Carbonic anhydrase from the bacterium Halodesulfovibrio, an enzyme of the family that interconverts carbon dioxide and bicarbonate, offers a binder a surface of mixed character. Greasy side chains sit close to charged ones, so a small protein that docks here has to bury nonpolar surface without leaving its own charges facing like charges. The sequences of the target, which may be one domain of the enzyme, and of an 81-residue minibinder that serves as the starting point are these.

Target: MRDRTPESALKALQEGNKRFVSNESAHPRSSYEHTIMAKELDQNFHAIATVVACSDSRVPVERIFDVGIMDTFVVRAAGNVIGIDQTGSVEYGVGVVETPLLVILGHTKCGAVQATIDKLAGDKAELTPSIHAILARIKPAVVNVLNRETELKGQSVLDASVEQNIWQGLHDLFMQSQLIRDKYTNGDVKIAGGVYDLHTGDVRWLDEKNISDVFAGVLFELKNNVK

Starting binder: SEEEKEGFRAFALNRNFDYESDGEEIFDLLATSYDEIAAEDPAEAVPREEFDEALELLRSGDRESRAEGRRALEEIFERIP

Modelled complex:
Amino acid sequence: MRDRTPESALKALQEGNKRFVSNESAHPRSSYEHTIMAKELDQNFHAIATVVACSDSRVPVERIFDVGIMDTFVVRAAGNVIGIDQTGSVEYGVGVVETPLLVILGHTKCGAVQATIDKLAGDKAELTPSIHAILARIKPAVVNVLNRETELKGQSVLDASVEQNIWQGLHDLFMQSQLIRDKYTNGDVKIAGGVYDLHTGDVRWLDEKNISDVFAGVLFELKNNVK
Amino acid sequence: SEEEKEGFRAFALNRNFDYESDGEEIFDLLATSYDEIAAEDPAEAVPREEFDEALELLRSGDRESRAEGRRALEEIFERIP
């Protein structure tokens, strides 16, 4: 039985990312024999984290964290957005698989975030209605950053928006899911945000206070029926 | 309550105000919520005029004024325990 506490899960991801960055990947639980074992095992006793990440081909979740078969329940969408379908997947990972950790993983140079910035600046790129729906989920994060642009202290609008989009995704998840609000409140799941740097391979973990701040704001919105 | 103050601060500071989806009802909510919080501790409340000035900046059509309004709100919240 694998140790599946929030602390041990986060430590495992952090240590795996350190191996990835230093080119010392262990490739655990990655052989054909582990595929056979996975047919006989229940992921409820193995998976340590639910991970929301971008679909970008440069963001290989299991390699970034040097984890293997059955280690993570992965939810991928362009721009790591958390719409209704992604919320359902997260609810499955946290509520049914019962992973002790939920990670929302953004990444540098995110094309969906950049496309949202470009659109707000007047770019009329010919994108499909479904892609524009994704950008609409990112838009509040970009607007937030633009409203404080003079206070970014040298951070680019893109980099700040990548970070803010992680919190926008968490906000959307909390608004859409009483299950996740309950699991977070009861301490049944720990939530973490991180930014994967495409240049270095490092994951920068964001301040835990951001999680509680997002939650407090969501409770205010729900109490006051904000739409 | 402290939880209500924290939620109000988080909502107010993270709300994006430069989009039409933030209609009159959002600004009414902010003003009403401020009055409720100020009533809990009148001696430590920031004058309502100062809060109203921040809201007027947030309502403006230009980004620079909204950024100034957000900074003003942030300073107000730093003075409220």
């Amino acid at each position: 039985m694998r140790d599946r506490t929030p602390e041990s899960a986060l430590k495992a991801l952090q240590e795996g990312n350190k191996r990835f960055v230093s080119n010392e990947s262990a490739h655990p639980r990655s052989s054909y024999e582990h595929t056979i074992m996975a047919k006989e095992l229940d992921q409820n006793f193995h998976a340590i984290a639910t991970v929301v990440a971008c679909s970008d081909s440069r963001v290989p979740v299991e390699r970034i964290f040097d984890v293997g078969i059955m280690d993570t329940f992965v939810v991928r969408a362009a721009g790591n957005v958390i719409g209704i379908d992604q919320t359902g997947s997260v609810e499955y990972g946290v509520g049914v698989v019962e992973t002790p950790l939920l990670v929302i993983l953004g990444h540098t140079k995110c094309g969906a975030v950049q496309a949202t910035i470009d659109k707000l600046a007047g770019d009329k790129a010919e994108l499909t209605p479904s892609i524009h729906a994704i950008l609409a989920r990112i838009k509040p994060a970009v607007v937030n950053v633009l409203n404080r642009e003079t206070e970014l202290k040298g951070q680019s609008v893109l980099d700040a928006s990548v970070e803010q989009n992680i919190w926008q995704g968490l906000h959307d998840l909390f608004m859409q899911s009483q299950l996740i609000r309950d699991k977070y409140t009861n301490g049944d799941v720990k939530i973490a945000g991180g930014v994967y740097d495409l240049h270095t391979g490092d994951v920068r973990w964001l301040d835990e206070k951001n999680i509680s701040d997002v939650f407090a704001g969501v409770l205010f919105e729900l109490k006051n029926n904000v739409k | 309550s402290e939880e209500e103050k924290e939620g109000f601060r988080a909502f107010a500071l993270n709300r994006n105000f430069d989009y039409e989806s933030d209609g009159e009802e959002i600004f009414d909510l902010l003003a009403t919520s401020y009055d409720e919080i100020a009533a809990e501790d009148p001696a430590e409340a920031v004058p309502r005029e100062e809060f109203d000035e921040a809201l007027e900046l947030l309502r403006s059509g230009d980004r620079e004024s909204r950024a100034e309004g957000r900074r003003a709100l942030e300073e107000i919240f730093e003075r409220i325990p």

On the target, one helix presents Lys139, Pro140, Val143, Asn144, Leu146 and Asn147, and runs into a loop with Arg148 and Glu149, followed by Thr150 and Glu151. A second helix carries Asp213, Ala216, Phe220, Glu221, Lys223 and Asn224, with Val226 just beyond it. In the starting model, helix 1 of the binder lays Phe8 and Phe11 against the target's Phe220, while Glu4 forms a salt bridge with Lys223. Helix 2 adds Leu29 and Ser33 to the same nonpolar patch. The loop after helix 1 places Asn16 on Pro140 and Val143, and helix 4 brings Arg63, Arg70 and Arg71 to the acidic pair Glu149 and Glu151.

Mutations are tried in turn on the template, meaning the best design so far. Every structure and every effect described here is computed, by comparing modelled interfaces, and none is measured; whether any of these proteins binds in reality is unknown.

The first candidate carries arginine in place of Glu74, in helix 4 of the binder. With this mutation in place, the binder is predicted to match the template, which stays as it is. Glu74 lies near the target's Glu151, a pairing of like charges. Arg74 removes that clash but makes no steady contact of its own, which may be why relief of the repulsion brings no visible gain.

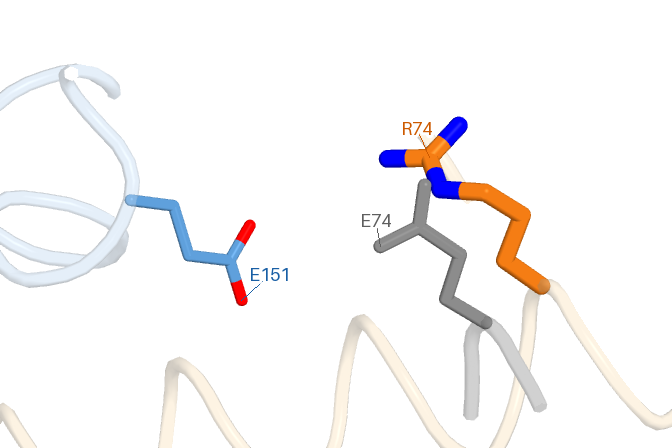
Close-up of arginine in place of Glu74, with the old side chain in gray, the new one in orange and the target's Glu151 in blue. Here and below, any dashes link polar atoms that lie close in one sampled model; the text goes by what most predictions agree on, which may be fewer bonds.

The next candidate has arginine in place of Ala67, also in helix 4. It seems from the prediction that this variant binds the target about as strongly as the template, which is kept. Ala67 barely reaches the target's Asn147 and Glu151. Arg67 does far more: its side chain hydrogen-bonds to the backbone of Leu146, lies against Asn147 and Glu149, and forms a salt bridge with Glu149. The new contacts suit an acidic neighbor, yet they do not show up as stronger predicted binding; perhaps the cost of ordering a long, charged side chain offsets them.

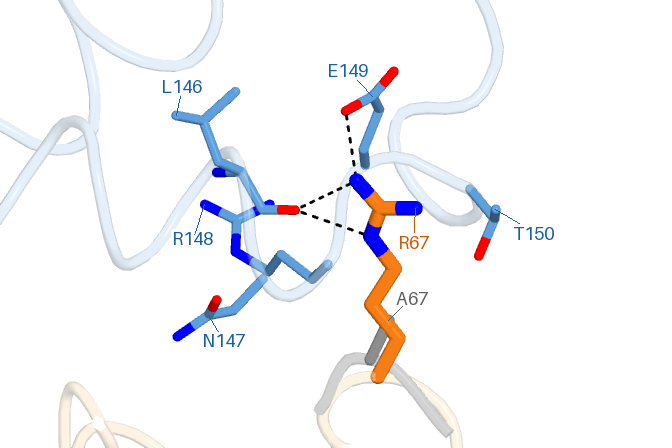
Close-up of arginine in place of Ala67, with the target's Leu146, Asn147, Arg148, Glu149 and Thr150.

Attention moves to the loop after helix 1, with proline in place of Asn16. Predicted binding of this binder to the target, given the mutation, rises, and the variant becomes the new template. Asn16 already rests on the target's Pro140 and Val143; Pro16 keeps both contacts and adds Asn144. A likely reason is that a nonpolar ring suits Pro140 and Val143 better than a polar amide does. Elsewhere, the binder's Ala10 now meets the target's Ala216.

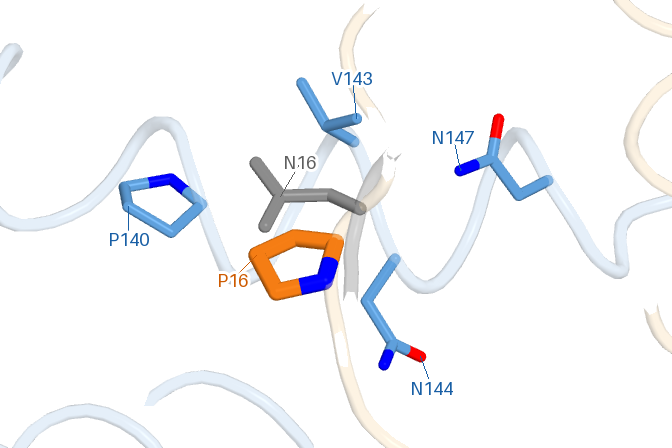
Close-up of proline in place of Asn16, with the target's Pro140, Val143, Asn144 and Asn147.

Three mutations come together in the following candidate: valine in place of Phe8 in helix 1, and leucine in place of Arg63 and lysine in place of Arg71 in helix 4. With all three in place, the binder is predicted to underperform the template, which is retained. Val8 still touches the target's Phe220. Leu63 trades Arg63's contact with Leu146 for Asn147 and Thr150. Lys71 holds nothing steadily, whereas Arg71 hydrogen-bonds to Thr150 and forms a salt bridge with Glu151. The loss of aromatic surface and of polar contacts may both contribute, but the mutations cannot be separated here.

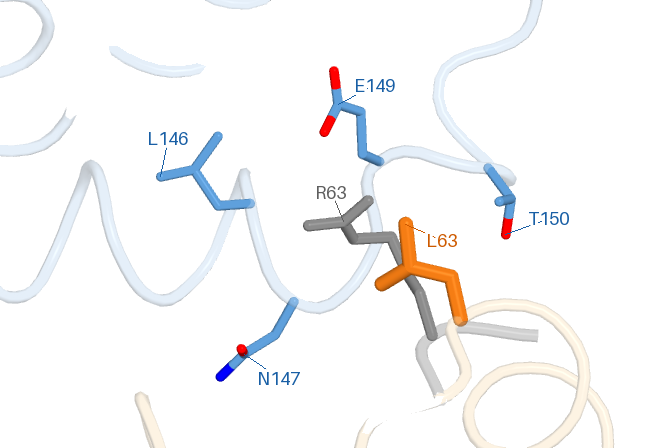
Close-up of leucine in place of Arg63, with the old binder laid onto the new pose and the target's Leu146, Asn147, Glu149 and Thr150.

Position 8 is now changed alone, to arginine in place of Phe8. It seems that this variant is predicted to bind the target far less strongly than the template, which stands. Phe8 rests on the target's Phe220, and with Arg8 the model no longer settles on a reliable placement at all. The probable reason is that a charged side chain is a poor partner for an aromatic, nonpolar one.

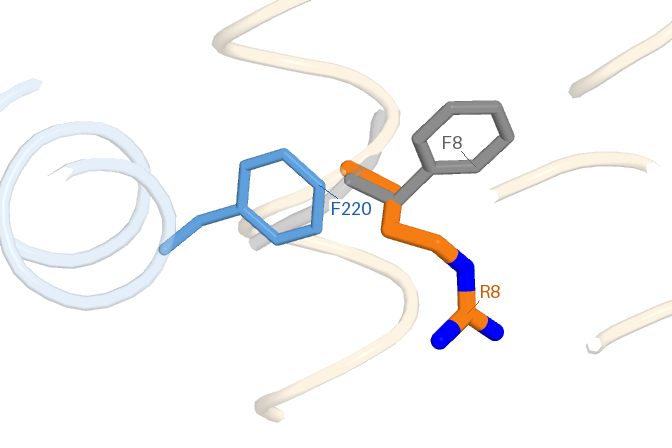
Close-up of arginine in place of Phe8, with the target's Phe220.

Near the start of helix 1, another candidate has aspartate in place of Glu4. Predicted binding, given this mutation, stays level, and the template is unchanged. Glu4 forms a salt bridge with the target's Lys223, and so does Asp4. Both side chains carry the same negative charge, which seems to be what matters to the lysine, more than the small difference in length.

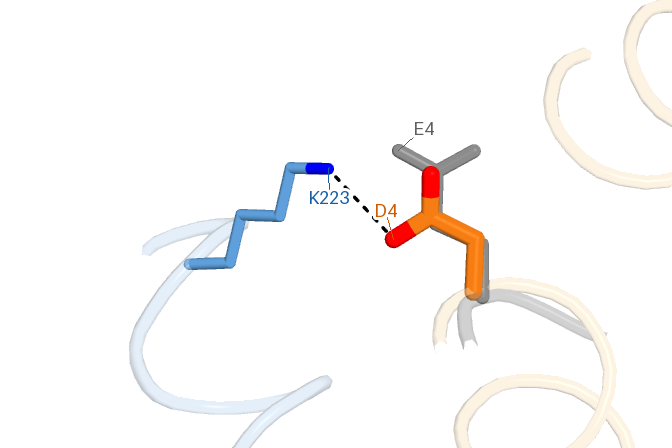
Close-up of aspartate in place of Glu4, with the target's Lys223.

In helix 4, the next mutation is histidine in place of Arg71. With it in place, the binder appears, in the prediction, to match the template, which is carried on. Arg71 hydrogen-bonds to the target's Thr150 and pairs with Glu151 in a salt bridge; His71 keeps only a hydrogen bond to Glu151. That so much can be given up at no visible cost suggests that these contacts, at the edge of the interface, add little to the predicted binding.

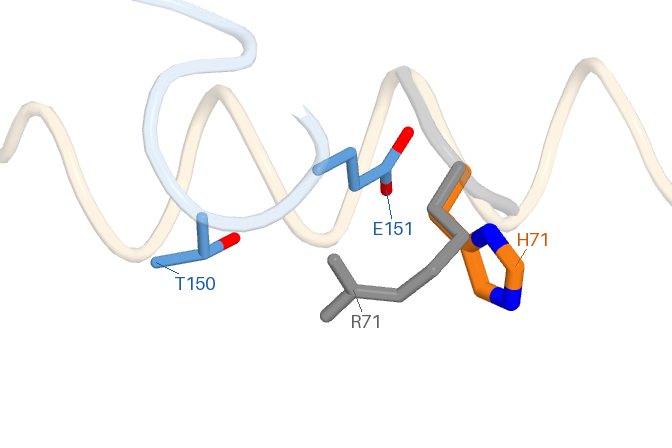
Close-up of histidine in place of Arg71, with the target's Thr150 and Glu151.

Helix 2 comes next, with leucine in place of Ile26. It seems that this variant is predicted to bind the target more strongly than the template, and it takes over that role. The contacts do not explain why. Ile26 only grazes the target's Val226, and Leu26 has no steady contact. The one new approach elsewhere, the binder's Arg9 toward the target's Lys209, brings like charges together and should not help. An effect inside the binder is possible, but the interface gives no evidence for it.

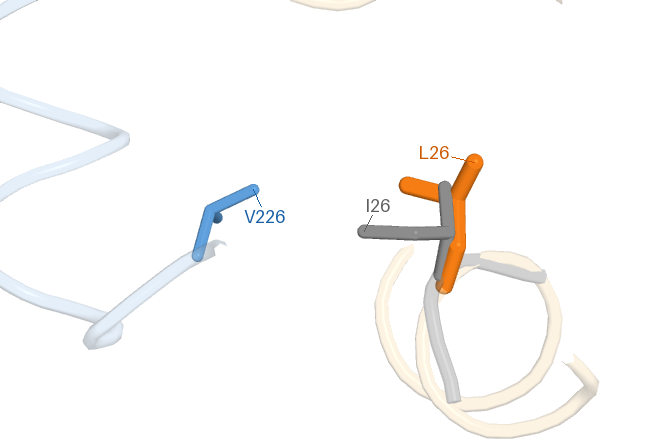
Close-up of leucine in place of Ile26, with the target's Val226.

On this new template, arginine in place of Ala67 is tried again. Predicted binding to the target stays level, so the template is kept. Here Ala67 shares a backbone-to-backbone hydrogen bond with the target's Asn147. Arg67 loses it and lies against Asn147 and Arg148 instead, while the binder's Arg71 lets go of Thr150 and Glu151. A positive side chain beside Arg148 is not an obvious gain, and the exchange of contacts appears to come out even.

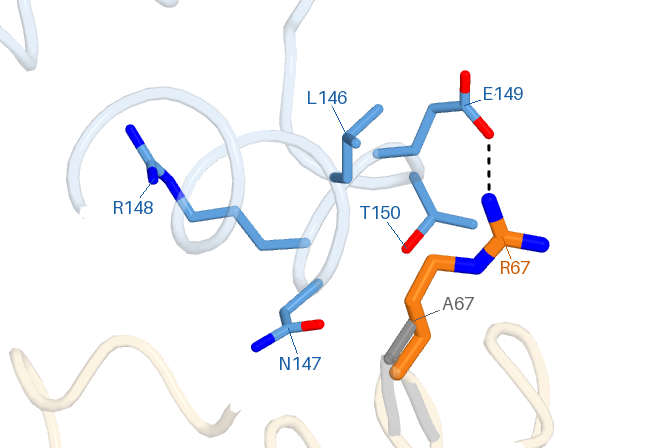
Close-up of arginine in place of Ala67 on the newer template, with the target's Leu146, Asn147, Arg148, Glu149 and Thr150.

Near the end of helix 4, a candidate has alanine in place of Glu78. With this mutation in place, the binder is predicted to match the template, which remains. Neither Glu78 nor Ala78 has a steady contact with the target, so a neutral result is what one would expect of a position outside the interface.

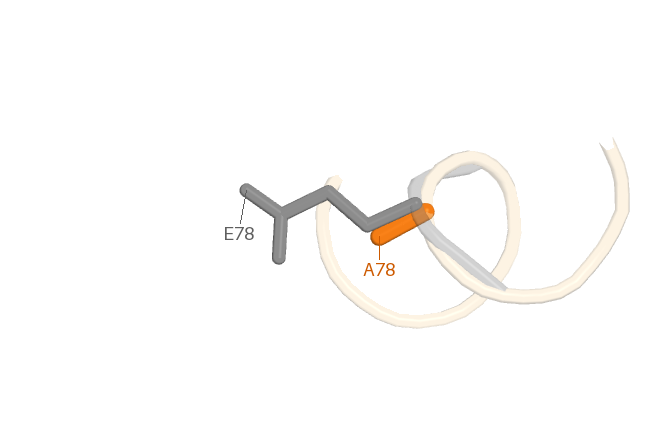
Close-up of alanine in place of Glu78, where no target residue is close enough to be drawn.

Back in the loop after helix 1, the mutation is leucine in place of Phe17. It seems that this variant is predicted to bind the target far less strongly than the template, which is retained. The backbone of residue 17 hydrogen-bonds to the target's Asn147 before and after, so that contact cannot account for the drop. Ala10 does lose its contact with Asp213. The aromatic ring may matter for holding the loop in shape, though the contacts do not show this directly.

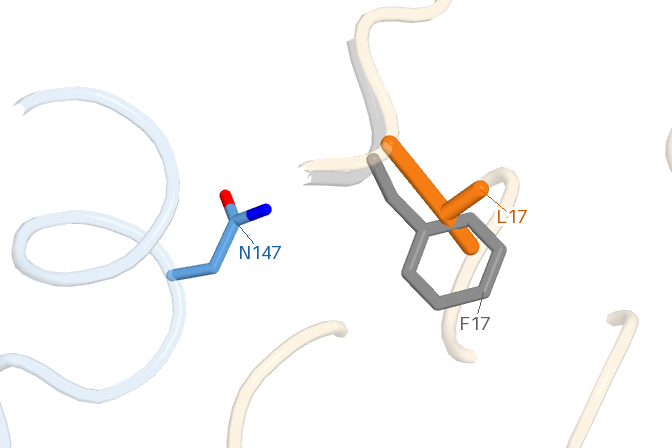
Close-up of leucine in place of Phe17, with the target's Asn147.

Two residues earlier in the loop, leucine stands in place of Arg15. Predicted binding of this binder to the target drops sharply, and the template stays. Arg15 makes only slight contact with the target's Asn144, Val226 and Lys227, and Leu15 merely grazes Asn147. Ala10 again leaves Asp213, and Arg71 loses its hydrogen bond to Thr150. These modest changes do not explain so large an effect.

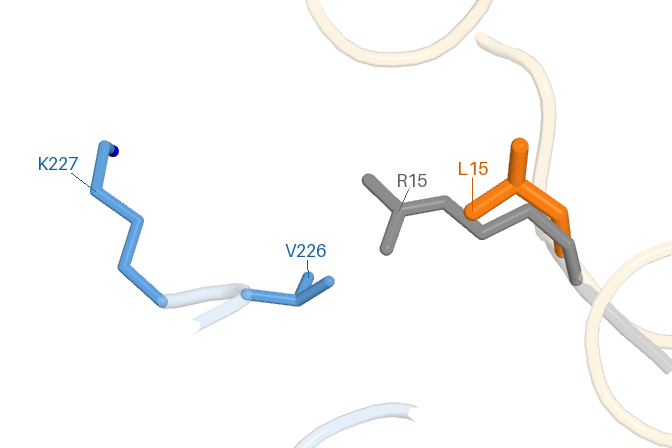
Close-up of leucine in place of Arg15, with the target's Val226 and Lys227.

Position 16 is revisited with glutamine in place of Pro16. With this mutation in place, the binder is predicted to underperform the template by a wide margin, and the template is kept. Gln16 still lies on the target's Pro140 and Val143 but loses Asn144. As with the original asparagine, a flexible polar amide seems a weaker match for this nonpolar spot than the compact proline ring.

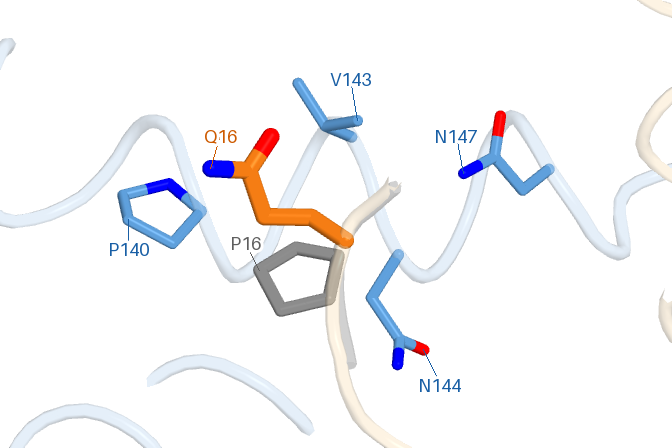
Close-up of glutamine in place of Pro16, with the target's Pro140, Val143, Asn144 and Asn147.

Proline is then tried in helix 1, in place of Glu6. It seems that this variant is predicted to bind the target far less strongly than the template, which is unchanged. Glu6 sits near the target's Asp213, a like charge, so its removal might look helpful. But Pro6 only brushes Ala216, and the whole binder shifts in its modelled pose. Proline tends to disrupt a helix, and that probably outweighs any relief of repulsion.

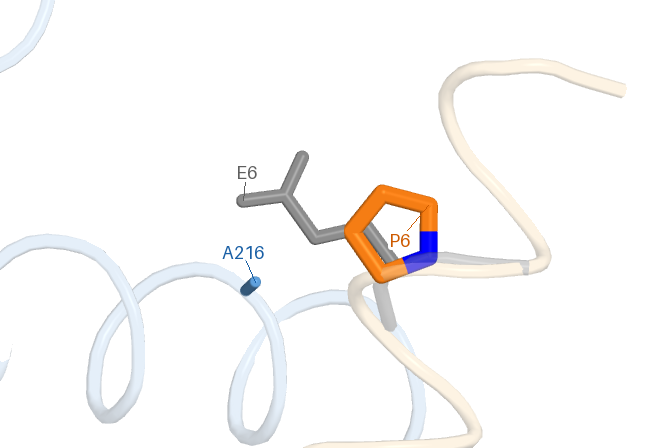
Close-up of proline in place of Glu6, with the target's Ala216.

Position 17 is tested again, now with histidine in place of Phe17. Predicted binding to the target, given this mutation, drops sharply, and the template stands. His17 barely meets the target's Asn147, and the backbone hydrogen bond is gone. Histidine is aromatic but polar, and leucine is nonpolar but not aromatic; the position may need both qualities at once.

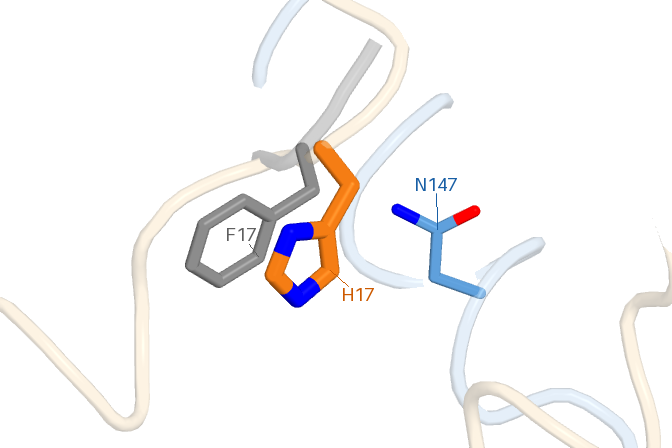
Close-up of histidine in place of Phe17, with the target's Asn147.

Another candidate combines glutamate in place of Arg15 in the loop, glycine in place of Leu29 in helix 2 and lysine in place of Arg63 in helix 4. With the three in place, the binder is predicted to fall far short of the template, which is retained. None of the new residues has a reliable placement. In the template, Leu29 covers the target's Phe220 and Asn224, and Arg63 meets Leu146 and Glu149. Glycine has no side chain to cover Phe220, which may contribute, but the share of each mutation is unknown.

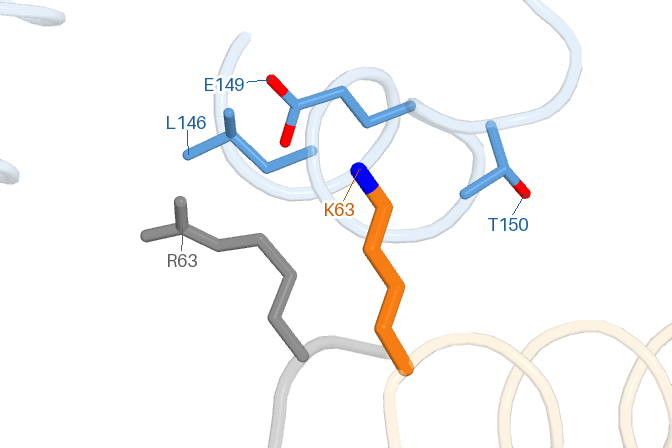
Close-up of lysine in place of Arg63, with the variant laid onto the earlier design's pose and the target's Leu146, Glu149 and Thr150.

The next candidate has tyrosine in place of Glu44 and alanine in place of Val46, both in a loop, together with arginine in place of Ala67 in helix 4. It seems that this variant is predicted to bind the target more strongly than the template, and it becomes the new one. Residues 44 and 46 touch nothing on the target, before or after. Arg67 hydrogen-bonds to the backbone of Leu146 and lies on Asn147 and Glu149. Elsewhere, Pro16 gains a backbone hydrogen bond to Asn147, and Glu20 a salt bridge with Lys139, while Arg63 gives up its salt bridge with Glu149. Arginine at 67 alone left this same template level, so the gain seems to depend on the loop mutations, alone or in combination, by a route the contacts do not reveal.

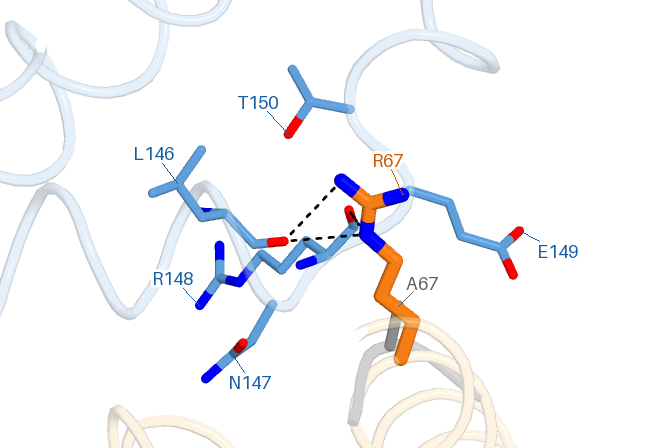
Close-up of arginine in place of Ala67 in the triple mutant, with the target's Leu146, Asn147, Arg148, Glu149 and Thr150.

In helix 1, tyrosine now stands in place of Phe11. Predicted binding of this binder to the target drops, and the template is kept. Phe11 lies against the target's Phe220, Glu221 and Val226; Tyr11 keeps the first two and loses Val226. The added hydroxyl is polar, which probably suits this nonpolar pocket less well.

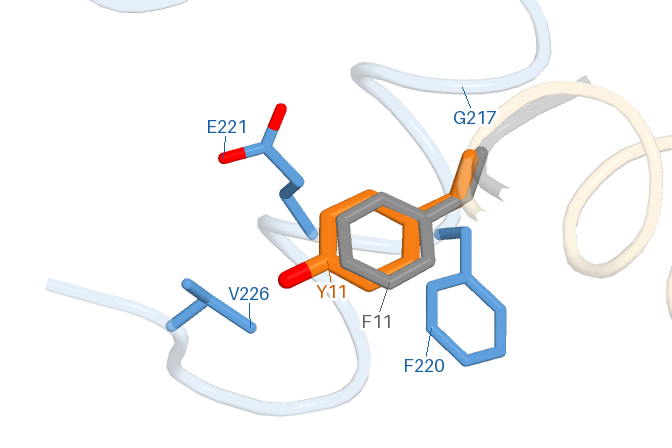
Close-up of tyrosine in place of Phe11, with the target's Gly217, Phe220, Glu221 and Val226.

The best design overall is therefore the one with proline at 16, leucine at 26, tyrosine at 44, alanine at 46 and arginine at 67, predicted to bind far more strongly than the starting binder.

Final binder: SEEEKEGFRAFALNRPFDYESDGEELFDLLATSYDEIAAEDPAYAAPREEFDEALELLRSGDRESRREGRRALEEIFERIP

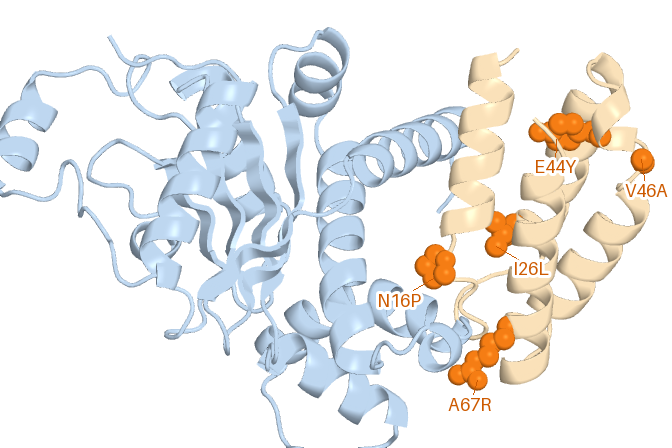
The whole final complex, with the target in pale blue, the binder in pale orange and the side chains that differ from the start as orange spheres.

Taken together, the predictions favor a binder that meets the target's Phe220 with nonpolar side chains. Phenylalanine serves at positions 8 and 11: a charge at 8 is very costly, and even one hydroxyl at 11 is unfavorable. Leu29 covers the same patch, though its replacement was tested only alongside other changes. Against the target's Pro140 and Val143, position 16 favors proline over either asparagine or glutamine. The same residue is best avoided inside helix 1, as position 6 shows. Phe17 should be left alone, since neither leucine nor histidine replaces it, and so should Arg15, although its visible contacts do not say why.

Charges matter in a more forgiving way. An acid at position 4, of either length, answers the target's Lys223, and Asp18 and Glu20 both pair with Lys139 in the final model. Arginines along helix 4 suit the target's Glu149 and Glu151, but single changes at 67, 71 and 74 leave the prediction level, so an added salt bridge there promises little by itself. The gains that came with leucine at 26 and with the changes at 44, 46 and 67 are worth keeping, but as results without a clear cause, not as rules. The general lesson is to secure the nonpolar core and the shape of the loop first, and to tune charges at the rim afterwards.